# Substitutions in an antibody Fv against a BLUF domain-containing protein

The binder covered a stretch of β-strand, with neighbouring helices and loops, on a BLUF domain-containing protein from Hyphomicrobiales. This surface mixed charged and hydrophobic side chains.

Target sequence: MDLIGLTYVSIRRHKPETDPLEELRRIHQQSVRNNPDLGVTGVLLCTKNHYIQFIEGKEQTTLDLFDKIQKDKAHYNVKLRRSSTLDERQFPDWSMNVVYIQSINQALYGYEDPTSDLNPYHLTSDVLFGLLSAGTKQTLCSQLRVA

Starting Fv: VH: DVQLQESGPSLVKPSQTLSLTCSVTGDIKDVFEMSWIRKFPGNRLEYMGYVLGPKHKDYNPSLKSRISITRDTSKNQYYLDLNSVTTEDTATYYCANDEFDYWGQGTLVTVSA VL: DIVLTQSPATLSVTPGNSVSLSCRASQSVIMFLHWYQQKSHESPRLLIKFLDARASGIPSRFSGSGSGTDFTLSINSVETEDFGMYFCQQDLDNPLTFGGGTKLEIK

Predicted complex (target, then binder):
Amino acid sequence: MDLIGLTYVSIRRHKPETDPLEELRRIHQQSVRNNPDLGVTGVLLCTKNHYIQFIEGKEQTTLDLFDKIQKDKAHYNVKLRRSSTLDERQFPDWSMNVVYIQSINQALYGYEDPTSDLNPYHLTSDVLFGLLSAGTKQTLCSQLRVA
Amino acid sequence: DVQLQESGPSLVKPSQTLSLTCSVTGDIKDVFEMSWIRKFPGNRLEYMGYVLGPKHKDYNPSLKSRISITRDTSKNQYYLDLNSVTTEDTATYYCANDEFDYWGQGTLVTVSA
Amino acid sequence: DIVLTQSPATLSVTPGNSVSLSCRASQSVIMFLHWYQQKSHESPRLLIKFLDARASGIPSRFSGSGSGTDFTLSINSVETEDFGMYFCQQDLDNPLTFGGGTKLEIK
């Protein structure tokens, strides 16, 4: 069984001409269209300045998708934080759950630190996965608002 | 917990191929990507490259013409082949995971006539 | 390639005193700078990742700081077990590169 999981963190590329929420909507629509055919499931969590994503599926398909993700101009400095083999899917019901949060502290602990927020690069792989799991309790539509 | 261990010959003659194995034990599912790093006499570290899958690998450009990194998931082993070695390839060779928080113990390879 | 220059090459210190080790990058690496310790006959050990985050199990006497191109590893109250080599490493750009190292030795 060639089921693998990949977790990465990246820095969002903020383009002046592009509405950030419109970009997330595009990513969600693209994932709903494409990921069922690929057999890939996962969670994309978007913060103000970062993407955190877990993808899972058959080895070749998942690695090929990760290559495309690394080349996507919506972000840069993509760092693979964990790669593993899996006995079973962790998010089998989601072709790609796309979630926006304003605060990692709020998502993990239920409050915000008004002076600063956690840096995803400083989080452990286990905490990153916990953050992704917490995100799956909310849908993209419930967290996204058109400004 | 994951354990990484390098194995292979400690002496290789110039112009031959250096072949090393990295074996993974413990929580083997927690390791998929593997990198090779070497340390020269004089304490200089050099990143050699990584393998994530058969078509998903990248090498240090300085080595690209003579290096191959591969894996065998059925054996939980990763391999380094370095062709056409010279005495300047004498180094301690390490394997390490994707975040470099697990390292093998290292194996010294001497290239000498 | 991004060149990392560590200074000094050797630093002699009496246990109990504090030291700072310097790493300078040939171009900005933002926060993608990591620190490793390597004692004689041992493998490198990750100390600090992403500029200033201590790796698991690393004592609080180790701290990282800096910005962009200039980075510092600080060791408060050096202990005898801290002597050895220290390396910085960047992973902003390929190939990943290491600094030349600083040897920390007993004065």

All structures and effects on binding were computed, not measured. Binder residues carry H: (heavy chain) or L: (light chain), target residues have no prefix, and numbering is sequential along each chain. Each step was made from, and compared with, the parent sequence, meaning the best design up to that point.

## Step 1: H:K55→T / L:D52→S / L:N94→L

This variant was predicted to bind far less tightly than the parent sequence and was dropped. Beforehand, L:D52 hydrogen-bonded to H122, H:K55 grazed Q60, and L:N94 had no stable contact. The variant could not be placed reliably on the target, so contacts could not explain the loss.

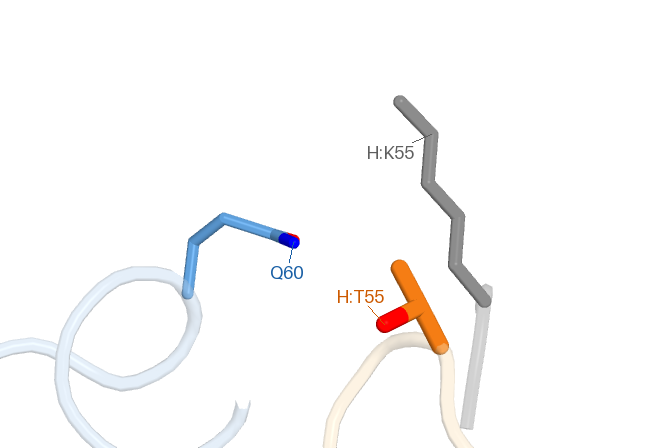
H:K55→T beside Q60, with the variant overlaid on the earlier pose, the old side chain gray, the new one orange and the target blue. Here and below, any dashes link polar atoms that lie close in one sampled model; a bond that most other predictions lack is treated as absent in the text.

## Step 2: H:H56→R / H:D98→L / L:L92→A

With these substitutions, the binder was predicted to outbind the parent sequence, and all three were kept. H:H56 had touched L63 and hydrogen-bonded to D64, whereas the longer arginine formed a salt bridge with D67. In CDR-H3, H:L98 traded the aspartate's hydrogen bonds to S83 for packing against L80, R81 and R82. L:A92 stayed peripheral. Both charge pairing and hydrophobic burial may have helped, but neither was isolated.

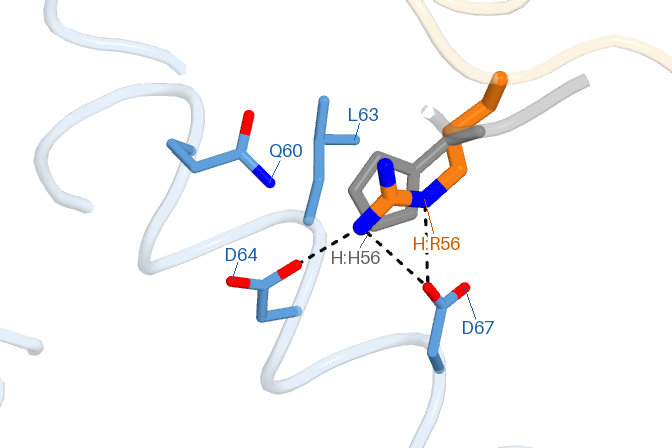
H:H56→R with Q60, L63, D64 and D67.

## Step 3: H:K55→T / L:I30→D

For this variant, modelled binding strength grew, and both substitutions were carried forward. H:K55, which by now hydrogen-bonded to Q60, gave way to a threonine that only brushed Q60 and L63. L:D30 grazed N77, as isoleucine had. No new bond accounted for the gain.

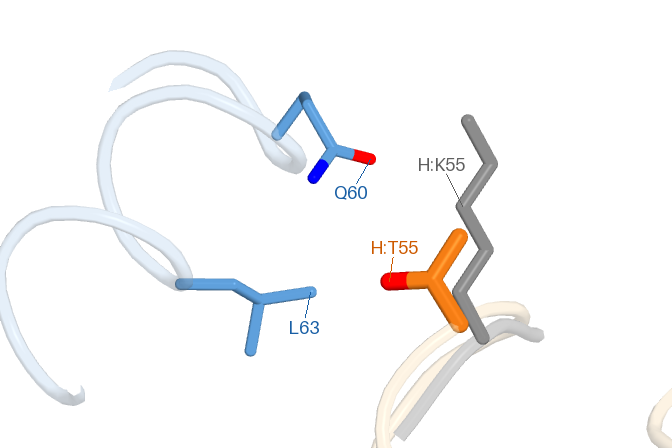
H:K55→T with Q60 and L63.

## Step 4: L:M31→Y / L:F32→H / L:F50→R

Predicted affinity was severely compromised, and the parent sequence stood. L:Y31 lost the methionine's packing against N119 and Y121, while L:H32 kept its neighbours and added a hydrogen bond to N77. L:R50 brought a positive charge close to R81, and H:E99 stopped packing against that residue. Repulsion plausibly contributed, as might the lost packing.

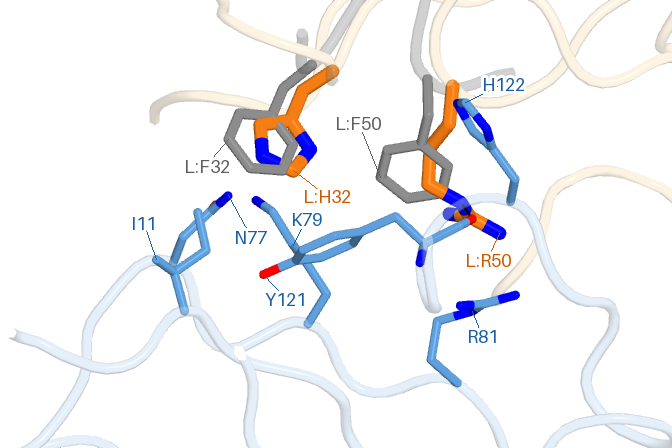
L:F32→H / L:F50→R with N77, K79, R81, Y121 and H122.

## Step 5: H:P54→S

This substitution was of interest because it improved predicted binding, and it joined the parent sequence. The CDR-H2 proline had merely rested against E59, whereas serine hydrogen-bonded to it through both backbone and side chain. Proline has neither an amide hydrogen nor a hydroxyl, so these new donors probably outweighed a lost contact between H:F32 and L63.

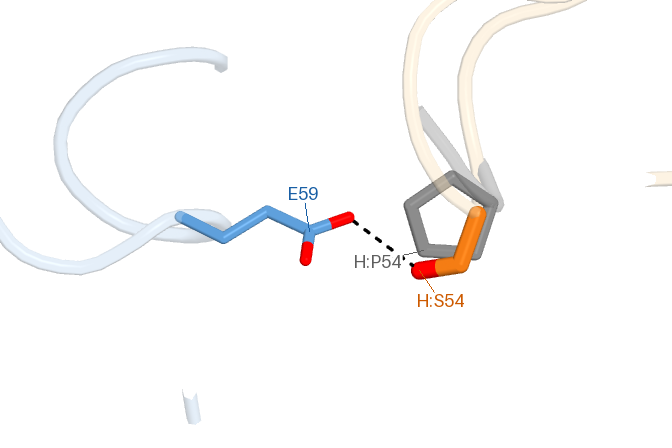
H:P54→S with E59.

## Step 6: H:K29→I / L:F50→E / L:D52→Y

The variant was computed to bind much less tightly than the parent sequence and was discarded. H:I29 lost the lysine's salt bridge to D87 and its backbone hydrogen bond to T85, which passed to H:D30. The backbone bond between H:F32 and S83 also disappeared. L:E50 still touched Y121 and H122, and L:Y52 replaced a hydrogen bond to H122 with packing. Disturbance of CDR-H1 was one possible cause.

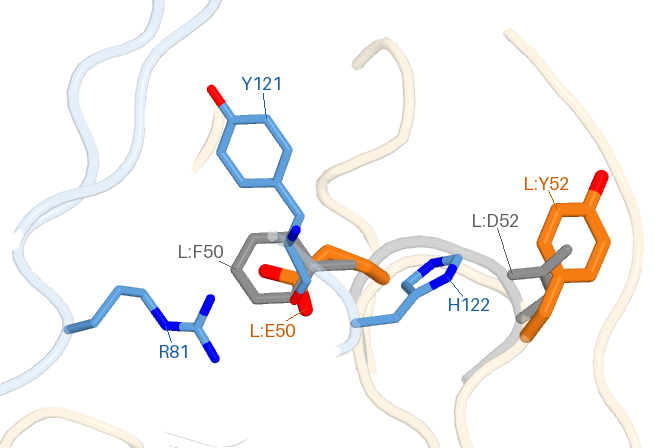
L:F50→E / L:D52→Y with R81, Y121 and H122.

## Step 7: H:F32→L / H:E99→D

With this pair in place, the binder was expected to underperform the parent sequence, so neither was kept. H:L32 still touched I4, S83 and S84, but lost E59, T85 and the backbone bond to S83. H:D99, one carbon shorter than glutamate, lost the salt bridge to R81. Both replacements may have lacked the necessary reach.

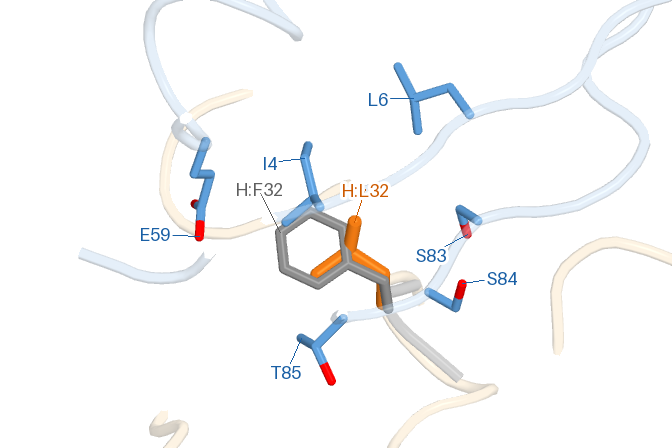
H:F32→L with I4, E59, S83, S84 and T85.

## Step 8: H:E99→W

Predicted binding strength shrank for this variant, and glutamate stayed. Tryptophan lay against R81 and hydrogen-bonded to its backbone, but offered no salt bridge. H:F32 also lost its backbone bond to S83, and H:L98 its contact with R82. Together with step 7, this suggested that both the charge and the length of glutamate mattered.

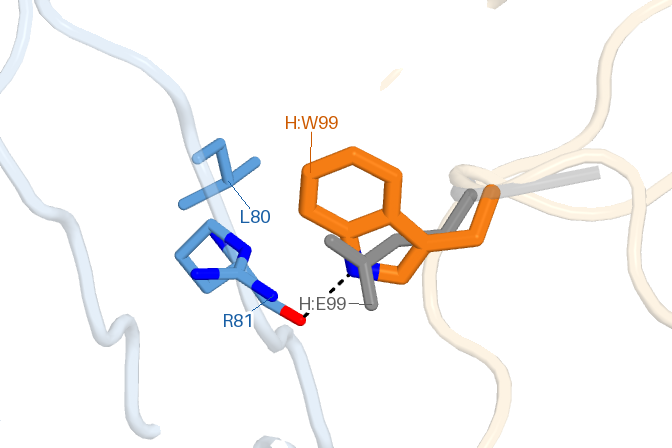
H:E99→W with L80 and R81.

## Step 9: L:F32→L / L:D91→R

Computed affinity was essentially unaltered, and the pair was not adopted. L:L32 kept N77 and K79 but lost Y121, while L:D30 gained a hydrogen bond to N77. L:R91, like the aspartate, bonded to K79 through its own backbone, which may explain why the charge reversal was tolerated.

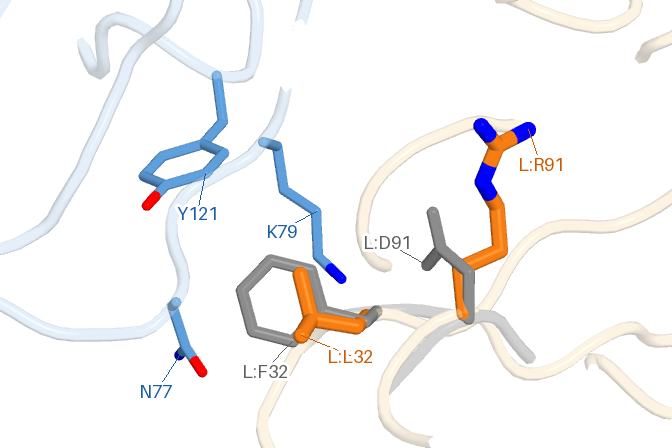
L:F32→L / L:D91→R with N77, K79 and Y121.

## Step 10: H:E33→D / H:G53→K / H:S54→T

This combination was of interest because it greatly impaired predicted binding, and it was set aside. In the parent sequence, H:S54 hydrogen-bonded to E59, while H:G53 and H:E33 lightly touched E59 and S83, respectively. No dependable binding geometry emerged for the variant. Replacing glycine with lysine might have strained CDR-H2, but the cause remained unresolved.

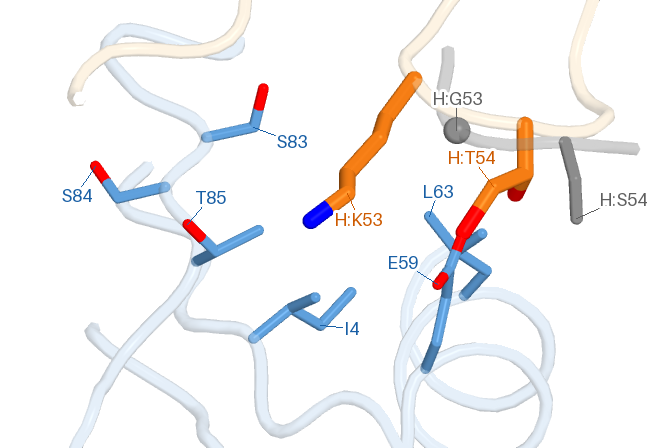
H:G53→K / H:S54→T with I4, E59, L63 and S83 to T85.

## Step 11: L:D52→S

This variant was modelled to bind about as tightly as the parent sequence, which was retained. Serine gave up the hydrogen bond to H122 and scarcely reached it, so that bond seemed dispensable. With H:K55→T already accepted, L:N94→L became a suspect for the loss in step 1, although the background had since changed.

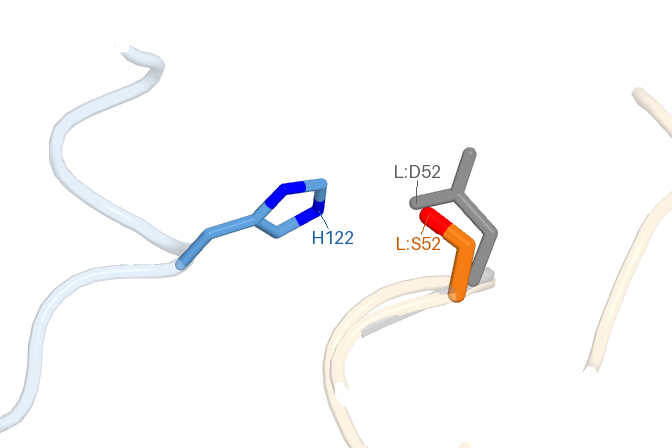
L:D52→S with H122.

## Step 12: L:M31→I

With isoleucine in place, the binder was predicted to match the parent sequence, and methionine stayed. The shorter, branched side chain kept its packing against Y121 but lost N119, suggesting that the N119 contact added little.

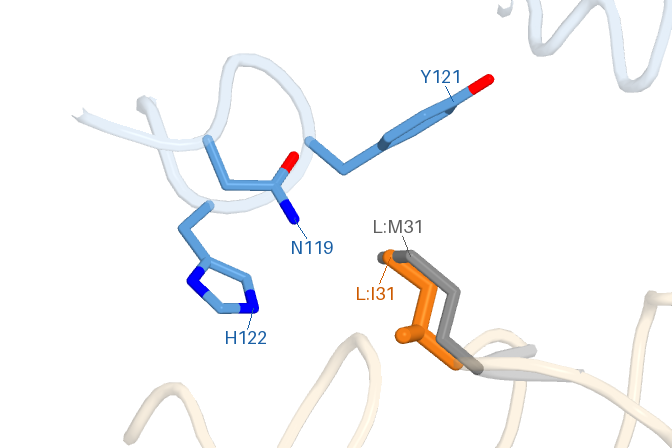
L:M31→I with N119, Y121 and H122.

## Step 13: H:F32→K / L:K49→N / L:F50→M

For this variant, computed binding strength fell sharply, and nothing was carried forward. H:K32 gained a salt bridge to E59 but lost the backbone bond to S83. L:N49 removed a positive charge near R81, and L:M50 kept contact with Y121 and H122. Elsewhere, H:L98 lost R82 and L:M31 lost Y121. Placing a charge in the phenylalanine's partly hydrophobic site may have cost more than the electrostatic gains returned.

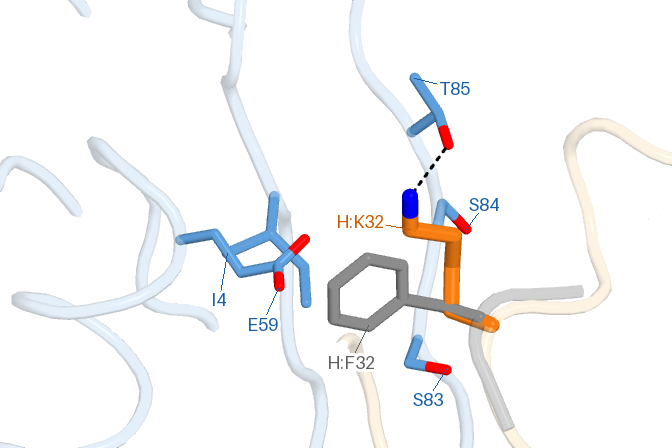
H:F32→K with I4, E59, S83, S84 and T85.

## Step 14: H:L98→F / L:F50→L

Modelled affinity was heavily compromised, and the pair was dropped. H:F98 touched L80, R81 and R82 just as leucine had, and L:L50 still met Y121 and H122. However, the hydrogen bonds from H:F32 to S83 and from L:D52 to H122 were lost. Extra bulk against the strand or loss of the ring beside Y121 could have been responsible.

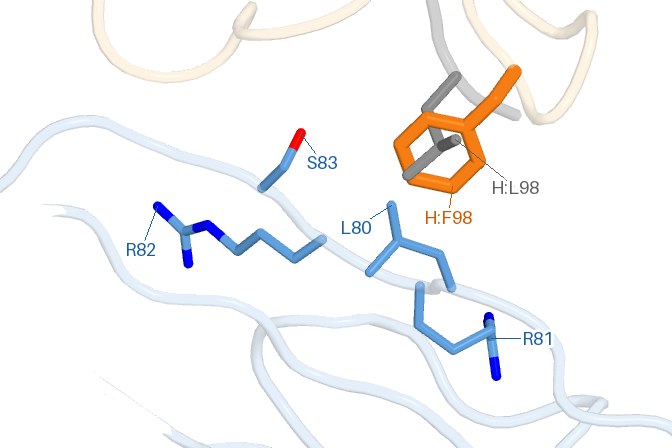
H:L98→F with L80, R81, R82 and S83.

## Step 15: L:D52→H

This substitution was of interest because it hardly moved predicted binding, and it was not kept. Histidine packed against H122 in place of the aspartate's hydrogen bond, again pointing to a tolerant position.

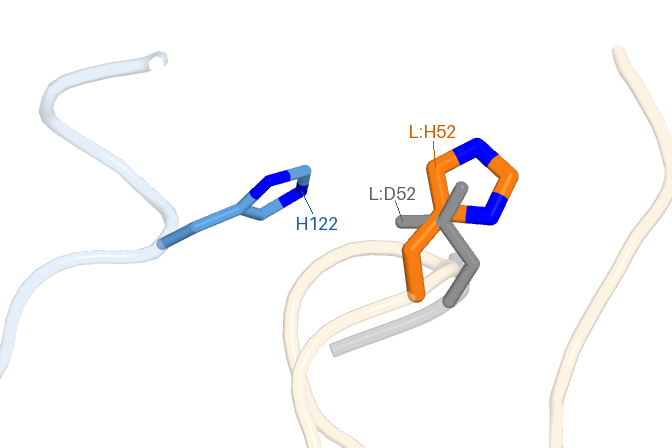
L:D52→H with H122.

## The resulting design and the target's preferences

The best design arose in step 5 and carried H:P54→S / H:K55→T / H:H56→R / H:D98→L / L:I30→D / L:L92→A. It was predicted to bind far better than the starting Fv, with a confidently modelled interface.

Final Fv: VH: DVQLQESGPSLVKPSQTLSLTCSVTGDIKDVFEMSWIRKFPGNRLEYMGYVLGSTRKDYNPSLKSRISITRDTSKNQYYLDLNSVTTEDTATYYCANLEFDYWGQGTLVTVSA VL: DIVLTQSPATLSVTPGNSVSLSCRASQSVDMFLHWYQQKSHESPRLLIKFLDARASGIPSRFSGSGSGTDFTLSINSVETEDFGMYFCQQDADNPLTFGGGTKLEIK

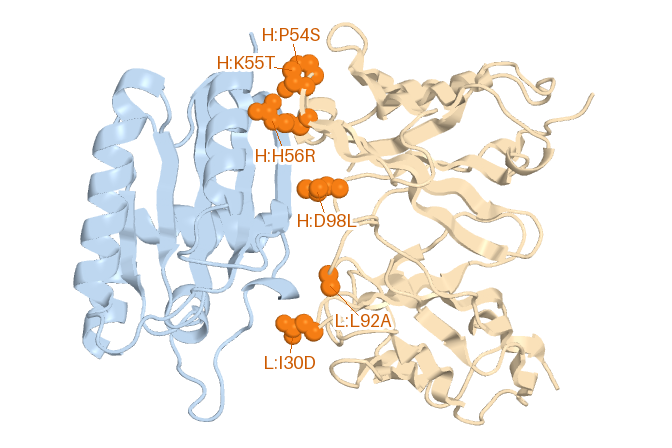
The final complex, with the target pale blue, the binder pale orange and side chains that differ from the start as orange spheres.

The predictions favored a hydrophobic centre on the target's strand, with aromatic H:F32 against I4 and S83 to T85, and aliphatic H:L98 against L80 to R82. Complementary charges surrounded it: H:K29 paired with D87, H:R56 with D64 and D67, and H:E99 with R81. A small hydrogen-bond donor, H:S54, suited E59. Of these, only H:S54 and H:E99 were supported by single substitutions.

On the light chain, L:M31, L:F32, L:D52 and L:D91 each tolerated some change. Every variant that replaced L:F50 fared far worse, though always alongside other substitutions, so its ring beside Y121 seemed worth keeping. With the same caveat, the predictions argued against shrinking or charging H:F32, enlarging H:L98, crowding the loop at H:G53, removing the charge of H:K29, or adding positive charge beside R81.